Scientist: The target is a bulb-type lectin domain-containing protein, and the site mixes aromatic side chains, exposed loop backbone and charges of both signs. How does an antibody Fv cover the nonpolar parts while satisfying the polar groups beside them?

The target sequence is: MFSKLILLLTCVNFIWTFSNKLEPDSCLNRGQSIQSFNGCFQLIMQDDGNLVIYRLSKKEAIWASATDRTCSNRACMQGDGNFVVYDCQNKATWASGTNDHEGSSIYMQNDGNLVIYAWPSGRAIWASNTQTWC

The starting Fv is: VH: EVQLVQSGAEVKKPGSSVKVSCKASGGSFRDSSFSWVRQAPGQGLEWMGVIITFYDETNYAQKFQGRVTITADESTSTAYMELSSLRSEDTAVYYCARSEGINFVFDSWGQGTLVTVSS VL: NFMLTQPHSVSESPGKTVTISCTRSSGSIRKNHVQWYQQRPGSAPTTVIYENDKRPSGVPDRFSGSIDSSSNSASLTISGLKTEDEADYYCQSYELYEKLAVFGGGTKLTVL

Backbone model:
Amino acid sequence: MFSKLILLLTCVNFIWTFSNKLEPDSCLNRGQSIQSFNGCFQLIMQDDGNLVIYRLSKKEAIWASATDRTCSNRACMQGDGNFVVYDCQNKATWASGTNDHEGSSIYMQNDGNLVIYAWPSGRAIWASNTQTWC
Amino acid sequence: EVQLVQSGAEVKKPGSSVKVSCKASGGSFRDSSFSWVRQAPGQGLEWMGVIITFYDETNYAQKFQGRVTITADESTSTAYMELSSLRSEDTAVYYCARSEGINFVFDSWGQGTLVTVSS
Amino acid sequence: NFMLTQPHSVSESPGKTVTISCTRSSGSIRKNHVQWYQQRPGSAPTTVIYENDKRPSGVPDRFSGSIDSSSNSASLTISGLKTEDEADYYCQSYELYEKLAVFGGGTKLTVL
């Protein structure tokens, strides 16, 4: 009936419900984020159209899509394995270029790296290469 | 090539706990997942659980749920397995095994740690 | 959860070829990669095949792996059998997102 995940959502304070990943066909809309489980790194789709990884401990941006000054409004982990930032006219403004990898997920990791893993091999097929200390 | 060196053999009494260490070298600890696998005398390999270090996430085989705890210390590049409420049937060699990323391809194995549970 | 079934033992003469089977009870063998490990008495296991058919560096090419989707099984084939190949062999597979690994029961290879 109740899983460990359900107990964590119901028994722990409300603010501890962050996800560290986007599954296939999931998007971050403006203001939405995923966060590493250690609490140190955040991937956020900002209101200015930029997709940014922050090291929260030092209030430092460590990676960005550089899509600020566009009407970019979402970052989508697509079912084909491509991770894409789209603008208000549904044009891609940034992409990982990892199409042809059906079922892939993207993870905000505790080491500060953002990584797309192929399914079912578990191989890294794209990374931000932003590994650092918390 | 990742090398895994485990802590030495232990003799334990029933009802106690054991904590086995697995120190990794020669690769990136932060890219690694560590599984623990045991082998009772004359028996096959039995997967106990995993820690995915870069997610801080664990999963355990149902048989060991509630008795096993797997942890990792990035600062010392060491994974740990603690098994509580020991019984005589927990006498086994305990191996750590490393995978790169989130898969379960064990590309490095520790030398094994004999844990003997006897009164 | 799933199981991997191996024959309990196999034997063959030096220089011959042996095949060890590994049948998966549920979920597609094609979609969840199979590994093979060799374990000599008193030693830790070592990887001889990964991702169905790939060899780690240093493993002789007389070791090969394959899968058969129709029988939902994997096979380890050892050609040119040597006495040093006498060991226990384990297949292993997984469910990636369930974070679950499973070993077969093991096969004792005797080289007569």
């Amino acid at each position: 009936m109740f899983s460990k995940l359900i107990l964590l959502l119901t028994c722990v304070n409300f603010i501890w419900t962050f996800s560290n990943k986007l599954e296939p066909d999931s998007c971050l809309n403006r203001g939405q984020s995923i966060q590493s489980f250690n609490g140190c790194f955040q991937l956020i789709m900002q209101d200015d159209g930029n997709l940014v990884i922050y090291r929260l401990s030092k209030k430092e941006a460590i990676w960005a899509s550089a899509t600020d000054r566009t009407c970019s409004n979402r970052a989508c982990m697509q079912g084909d394995g491509n991770f894409v930032v789209y603008d208000c006219q549904n044009k891609a403004t940034w992409a990982s270029g990892t199409n042809d990898h059906e079922g892939s997920s993207i993870y905000m990791q505790n080491d500060g790296n953002l990584v797309i893993y192929a399914w079912p091999s578990g191989r890294a097929i794209w990374a931000s290469n932003t590994q650092t200390w918390c | 090539e990742v090398q895994l060196v485990q802590s030495g053999a232990e003799v334990k009494k029933p009802g106690s706990s054991v904590k086995v260490s697995c120190k990794a070298s020669g690769g990136s600890f932060r890219d690694s997942s560590f599984s623990w696998v045991r082998q009772a005398p004359g028996q096959g390999l039995e997967w106990m659980g995993v820690i995915i270090t870069f997610y801080d996430e664990t999963n355990y085989a149902q048989k060991f749920q509630g008795r096993v705890t797997i942890t990792a210390d990035e600062s010392t590049s060491t994974a740990y397995m603690e098994l509580s409420s020991l019984r005589s049937e927990d006498t086994a060699v305990y191996y750590c095994a490393r995978s790169e990323g989130i898969n379960f391809v064990f590309d490095s194995w520790g030398q094994g740690t004999l844990v003997t549970v006897s009164s | 959860n799933f199981m991997l079934t191996q024959p309990h033992s196999v034997s063959e003469s030096p220089g011959k070829t042996v095949t060890i089977s590994c049948t998966r009870s549920s979920g597609s063998i094609r979609k969840n990669h199979v590994q093979w490990y060799q374990q000599r008495p008193g030693s830790a296991p070592t990887t001889v095949i990964y991702e169905n058919d790939k060899r780690p560096s240093g493993v002789p090419d007389r070791f090969s792996g394959s899968i058969d989707s129709s029988s939902n099984s994997a096979s380890l084939t050892i050609s040119g059998l040597k006495t040093e190949d006498e060991a226990d062999y384990y297949c292993q597979s997984y469910e990636l997102y369930e974070k679950l690994a499973v070993f077969g029961g093991g096969t004792k290879l005797t080289v007569l």

Colleague: All the structures and outcomes here are computed estimates, and only experiments could confirm them. H: and L: mark the binder's heavy and light chains, and residues without a prefix belong to the target. Numbering runs sequentially along each chain, not by an antibody scheme. Each design is built on the best so far, the incumbent, and compared with it.

Scientist: What happens with H:E57M, L:E51K and L:L96T?

Colleague: That design comes out far behind in the prediction. Originally L:E51 forms a salt bridge with R123, L:L96 rests against W119, P120 and G122, and H:E57 grazes F37. The variant has no reliable pose, so I can only infer that a lysine facing arginine, or reduced nonpolar contact, is costly.

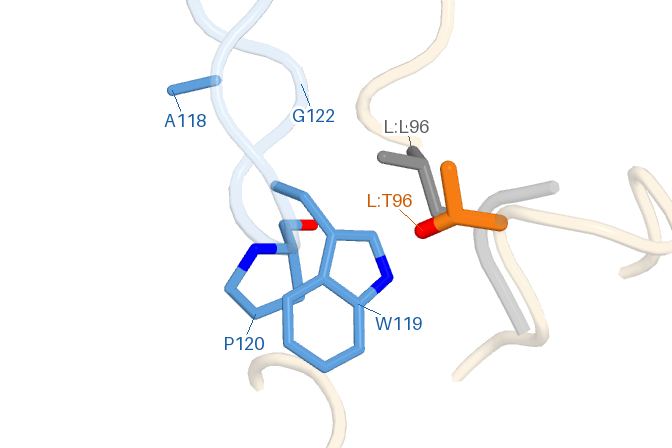
L:L96T laid onto the earlier pose near W119, P120 and G122, with the old side chain gray, the new one orange and target residues blue. Throughout, dashed lines are the polar contacts of just the one model drawn; the text counts only contacts that most of the models share.

Scientist: And H:R30D with L:L96P?

Colleague: The calculation strongly disfavors it. H:R30 normally lies against D111 and W133 and hydrogen-bonds to the T132 backbone. The new placement is uncertain, but aspartate could repel D111, and proline could distort CDR-L3.

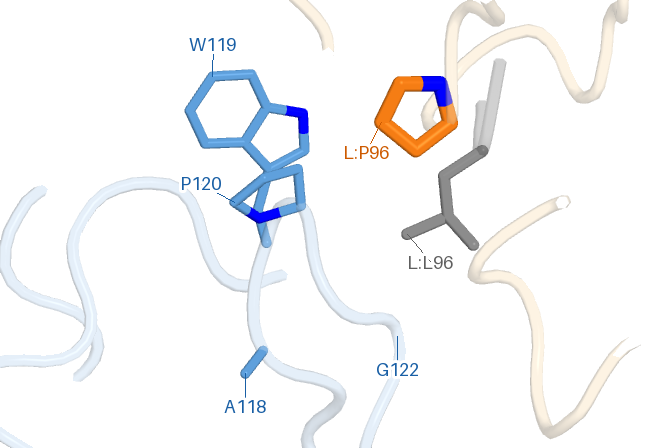
L:L96P beside W119, P120 and G122.

Scientist: How about H:R30E, H:Y55R and L:L96I?

Colleague: This comes out behind. It again puts an acid near D111, while adding charge where H:Y55 meets Y107 and Q109 and changing the branching beside W119. Without a dependable pose, any of these could be responsible.

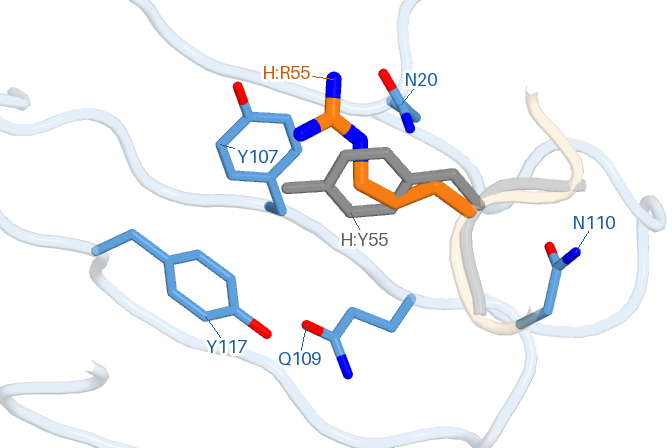
H:Y55R laid onto the earlier pose near Y107 and Q109.

Scientist: What do H:D31N and L:Y94I do?

Colleague: They fall far behind in the prediction. Neutralizing H:D31 should ease repulsion from D111, but isoleucine lacks the hydroxyl that L:Y94 can offer the P120 backbone. Losing that hydrogen bond may outweigh any relief, though the modelled arrangement is too uncertain to tell.

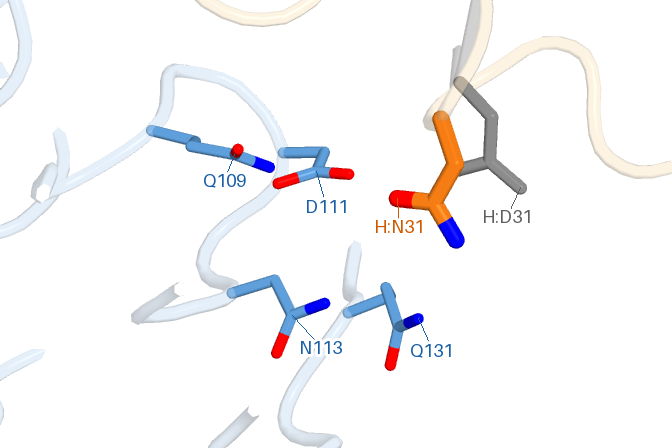
H:D31N near Q109, D111 and N113.

Scientist: Suppose we combine H:S32Y, L:Y94S and L:L96P.

Colleague: That is heavily disfavored by the calculation. H:S32 has no steady contact to lose, whereas both light-chain residues hold the loop around P120. No trustworthy pose emerges, so disruption there is only a plausible explanation.

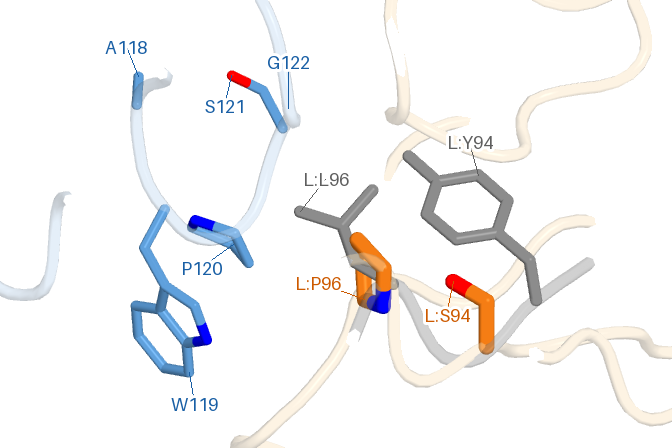
L:L96P and L:Y94S beside the target loop from A118 to G122.

Scientist: What about H:N103D, L:E51Y and L:K54Q?

Colleague: The prediction puts it far behind. Replacing L:K54 removes a positive charge near R123, but replacing L:E51 removes the salt bridge too. H:N103 only brushes S121 and G122, and the new contacts cannot be assigned reliably.

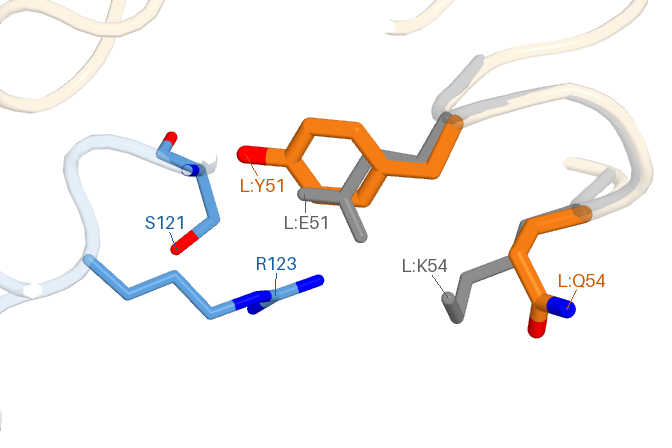
L:E51Y and L:K54Q laid onto the earlier pose near S121 and R123.

Scientist: And H:F54K, H:I102F and L:E51T?

Colleague: Strongly disfavored in the calculation, so the start remains the incumbent. These alter the packing of H:F54 on Q109 and of H:I102 on Y117 and G122, and again remove the acid facing R123. The pose is unresolved, and the effects cannot be separated.

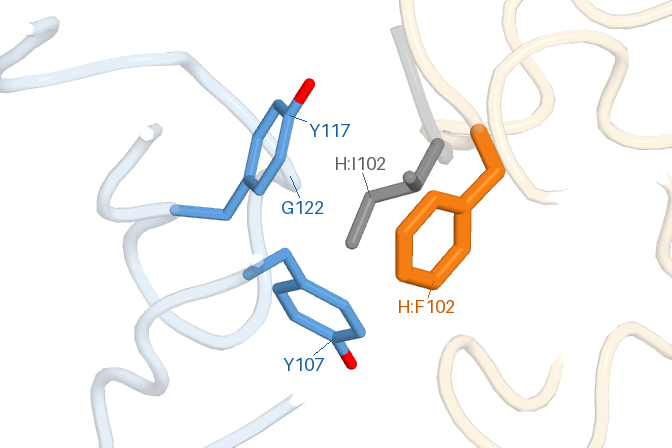
H:I102F laid onto the earlier pose near Y107, Y117 and G122.

Scientist: What does H:Y55L do?

Colleague: It comes out far ahead in the prediction and becomes the incumbent. Leucine in this CDR-H2 position keeps the tyrosine's contacts with Y107 and Q109, while nearby H:E57 gains a hydrogen bond to N20 and packs against F37. As the only substitution, it earns the credit. My inference is that a smaller nonpolar side chain lets the loop settle more closely.

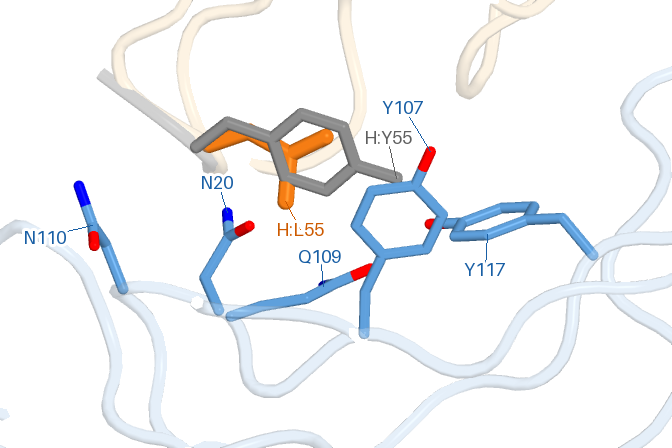
H:Y55L among N20, Y107 and Q109.

Scientist: And H:T53L?

Colleague: The calculation disfavors it, so threonine stays. Either residue just skims N110. H:D31 now sits near D111, an unfavorable pairing of acids that might contribute, but the contacts at the substituted position explain little.

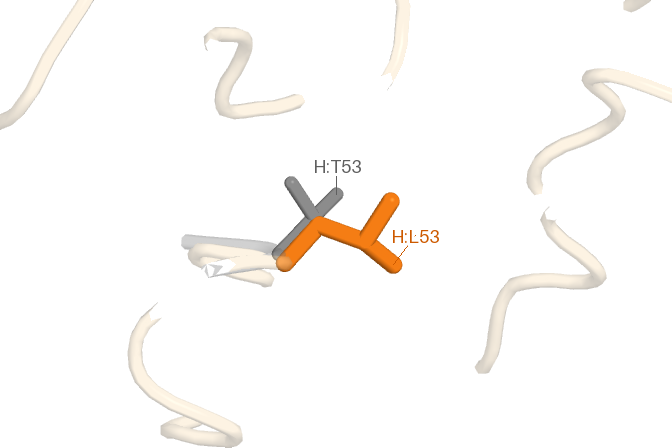
H:T53L, with no target residue close enough to be drawn.

Scientist: How do H:F54V, L:K31R and L:N32G fare?

Colleague: They come out ahead in the prediction, and all are carried forward. H:V54 retains the Q109 contact and the backbone-to-backbone hydrogen bond with N110, and also touches D111. L:R31 lies against W119 as the lysine does, and L:G32 remains marginal to P120. Meanwhile H:R30 loses its bond to T132, H:E74 leaves W133, H:I102 leaves G122, and H:D31 approaches D111. That mixed exchange does not clearly explain the gain.

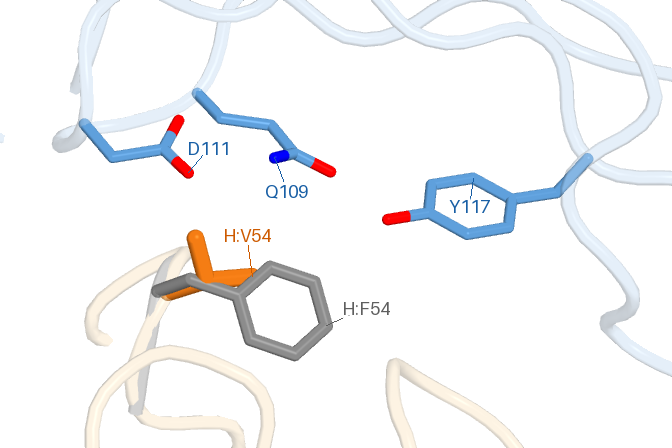
H:F54V near Q109, D111 and Y117.

Scientist: What about H:I102Y with L:Y94V?

Colleague: The pair is disfavored by the calculation. H:Y102 reaches Y107 as well as Y117, and L:K99 gains a hydrogen bond to Y107. However, L:V94 loses the bond to the P120 backbone, and L:Y97 gives up the packing and hydrogen bonds it has with S105 in the incumbent. These CDR-L3 losses seem to outweigh the additions.

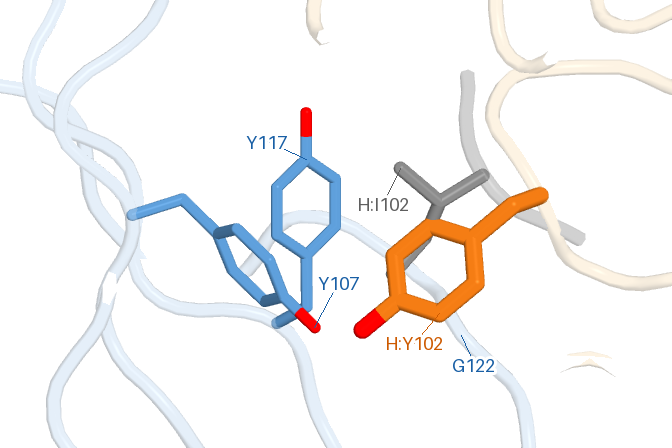
H:I102Y beside Y107, Y117 and G122.

Scientist: And H:T53L together with H:D56G?

Colleague: This design is favored by the calculation and becomes the incumbent. Both positions stay at the fringe, H:L53 near N110 and H:G56 near F37 and N110. H:V54 loses contact with D111 and H:L55 with Q109, so added packing is no explanation. Since H:T53L alone falls behind on an earlier background, glycine may help by removing charge or permitting a different turn, but it is never tested alone.

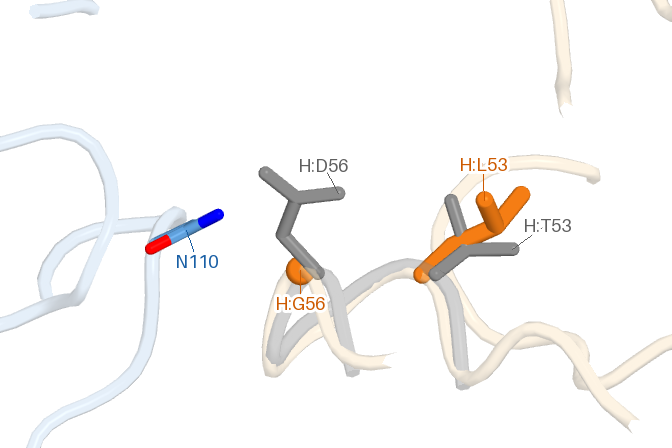
H:D56G and H:T53L near N110.

Scientist: What follows from H:E57Q and L:E51Y?

Colleague: They come out behind in the prediction. H:Q57 loses the N20 hydrogen bond and most contact with F37. L:Y51 lies against S121 and R123 and bonds to the S121 backbone, and L:K54 no longer crowds R123, but the salt bridge is gone. One or both acids apparently suit this site better than these neutral replacements.

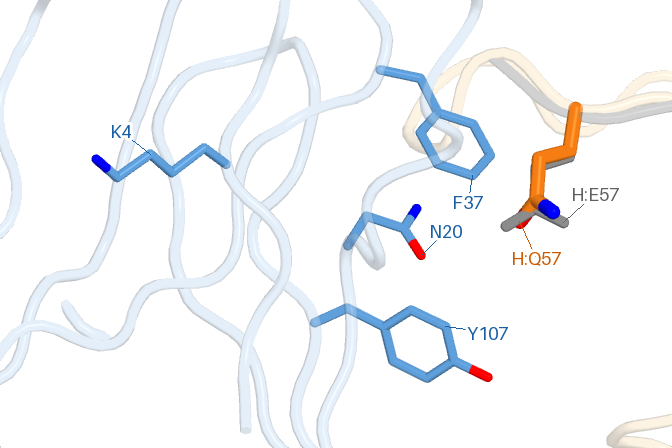
H:E57Q near N20, F37 and Y107.

Scientist: How about H:I102F, L:K54Q and L:Y97H?

Colleague: The prediction is about level, and the incumbent stays. H:F102 adds contact with Y107, L:K99 bonds to that residue, and L:Q54 removes the like charge near R123. L:H97 keeps the G103 backbone bond and W119 contact but loses S105, while H:E57 loses its bond to N20. The gains and losses may cancel.

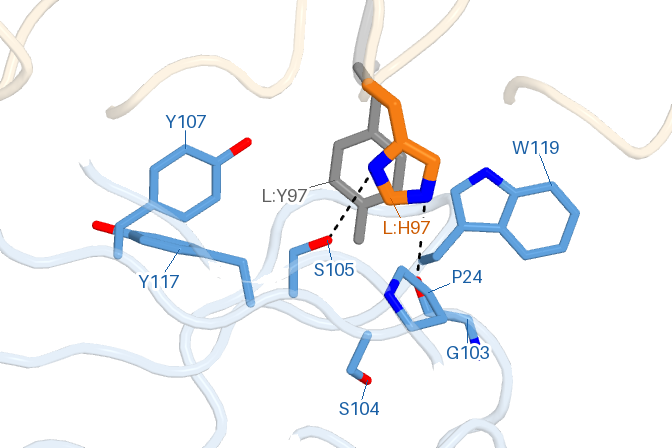
L:Y97H beside G103, S105 and W119.

Scientist: And H:V54L, H:L55Y and H:G56Y?

Colleague: The calculation disfavors them. H:L54 keeps the valine's contacts, H:Y55 touches F37 as well as Y107, and H:Y56 hardly reaches N110. H:N103 gains a bond to the S121 backbone, but H:E57 loses its bond to N20. Extra bulk may unseat CDR-H2, which would agree with the earlier preference for H:L55.

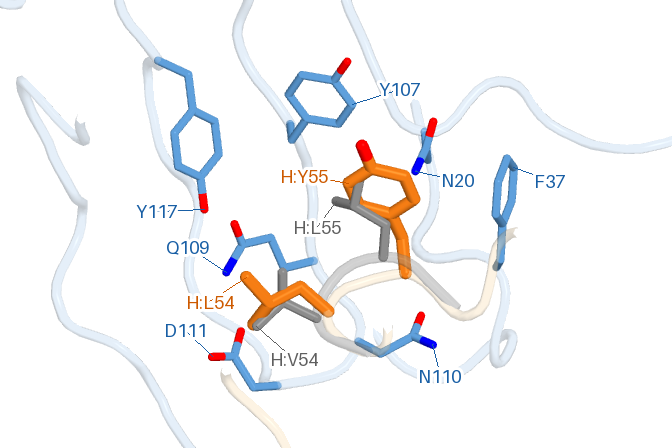
H:V54L and H:L55Y near F37, Y107, Q109 and N110.

Scientist: What happens with H:R30T, H:I102Q and L:G32E?

Colleague: That comes out far behind in the prediction. H:Q102 adds contact with Y107, L:E32 packs and hydrogen-bonds with W119, and packing increases at P120 and G122. Yet H:T30 abandons D111 and W133, and the hydrogen bonds from H:E57 to N20 and L:Y97 to S105 disappear. The new contacts apparently cannot make up for those lost.

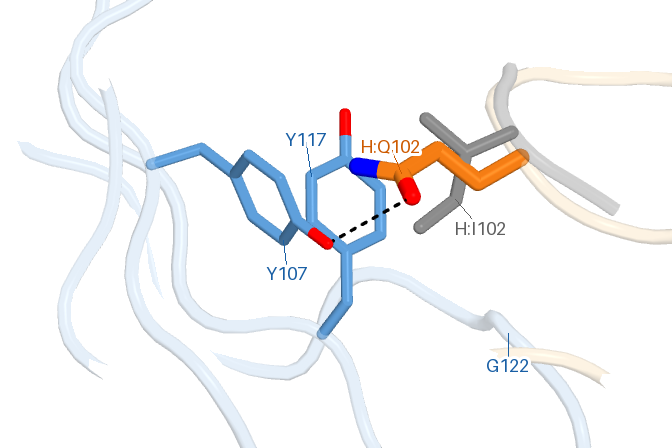
H:I102Q beside Y107, Y117 and G122.

Scientist: Which design is best overall?

Colleague: The one carrying H:T53L, H:F54V, H:Y55L, H:D56G, L:K31R and L:N32G. It is far ahead of the start in the prediction, with a confidently modelled interface.

Its sequence is: VH: EVQLVQSGAEVKKPGSSVKVSCKASGGSFRDSSFSWVRQAPGQGLEWMGVIILVLGETNYAQKFQGRVTITADESTSTAYMELSSLRSEDTAVYYCARSEGINFVFDSWGQGTLVTVSS VL: NFMLTQPHSVSESPGKTVTISCTRSSGSIRRGHVQWYQQRPGSAPTTVIYENDKRPSGVPDRFSGSIDSSSNSASLTISGLKTEDEADYYCQSYELYEKLAVFGGGTKLTVL

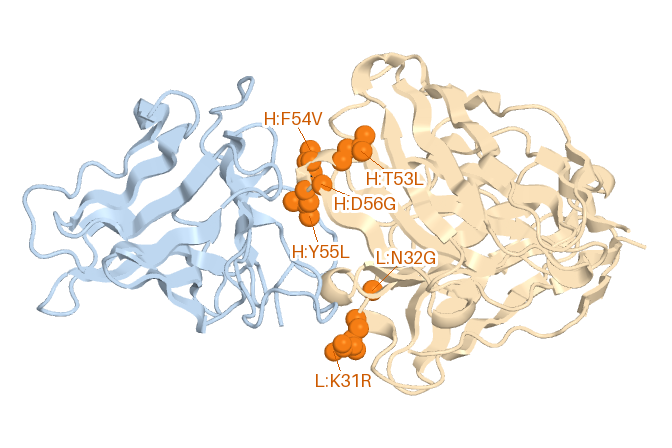
The whole final complex, with the target pale blue, the binder pale orange and side chains that differ from the start as orange spheres.

Scientist: So what does this target want from a binder?

Colleague: Most clearly, the predictions favor leucine over tyrosine at H:55, against Y107. Around it they favor a CDR-H2 with compact H:V54 on Q109, its backbone bonded to N110, glycine at H:56 alongside H:L53, and H:E57 reaching N20 and F37.

Elsewhere they favor keeping an acid at L:51 opposite R123, arginine at H:30 against D111 and W133, tyrosine at L:94 for the P120 backbone, and leucine at L:96 over W119, P120 and G122. Every design replacing one of these falls behind, though always with other substitutions present. H:I102 on Y117 and L:Y97 on S105 and W119 appear more tolerant, since phenylalanine and histidine respectively occur there in a level design.

The predictions argue against a bulky CDR-H2 tip, reversed charges at H:30 or L:51, proline at L:96, and giving up established polar contacts merely to touch more surface.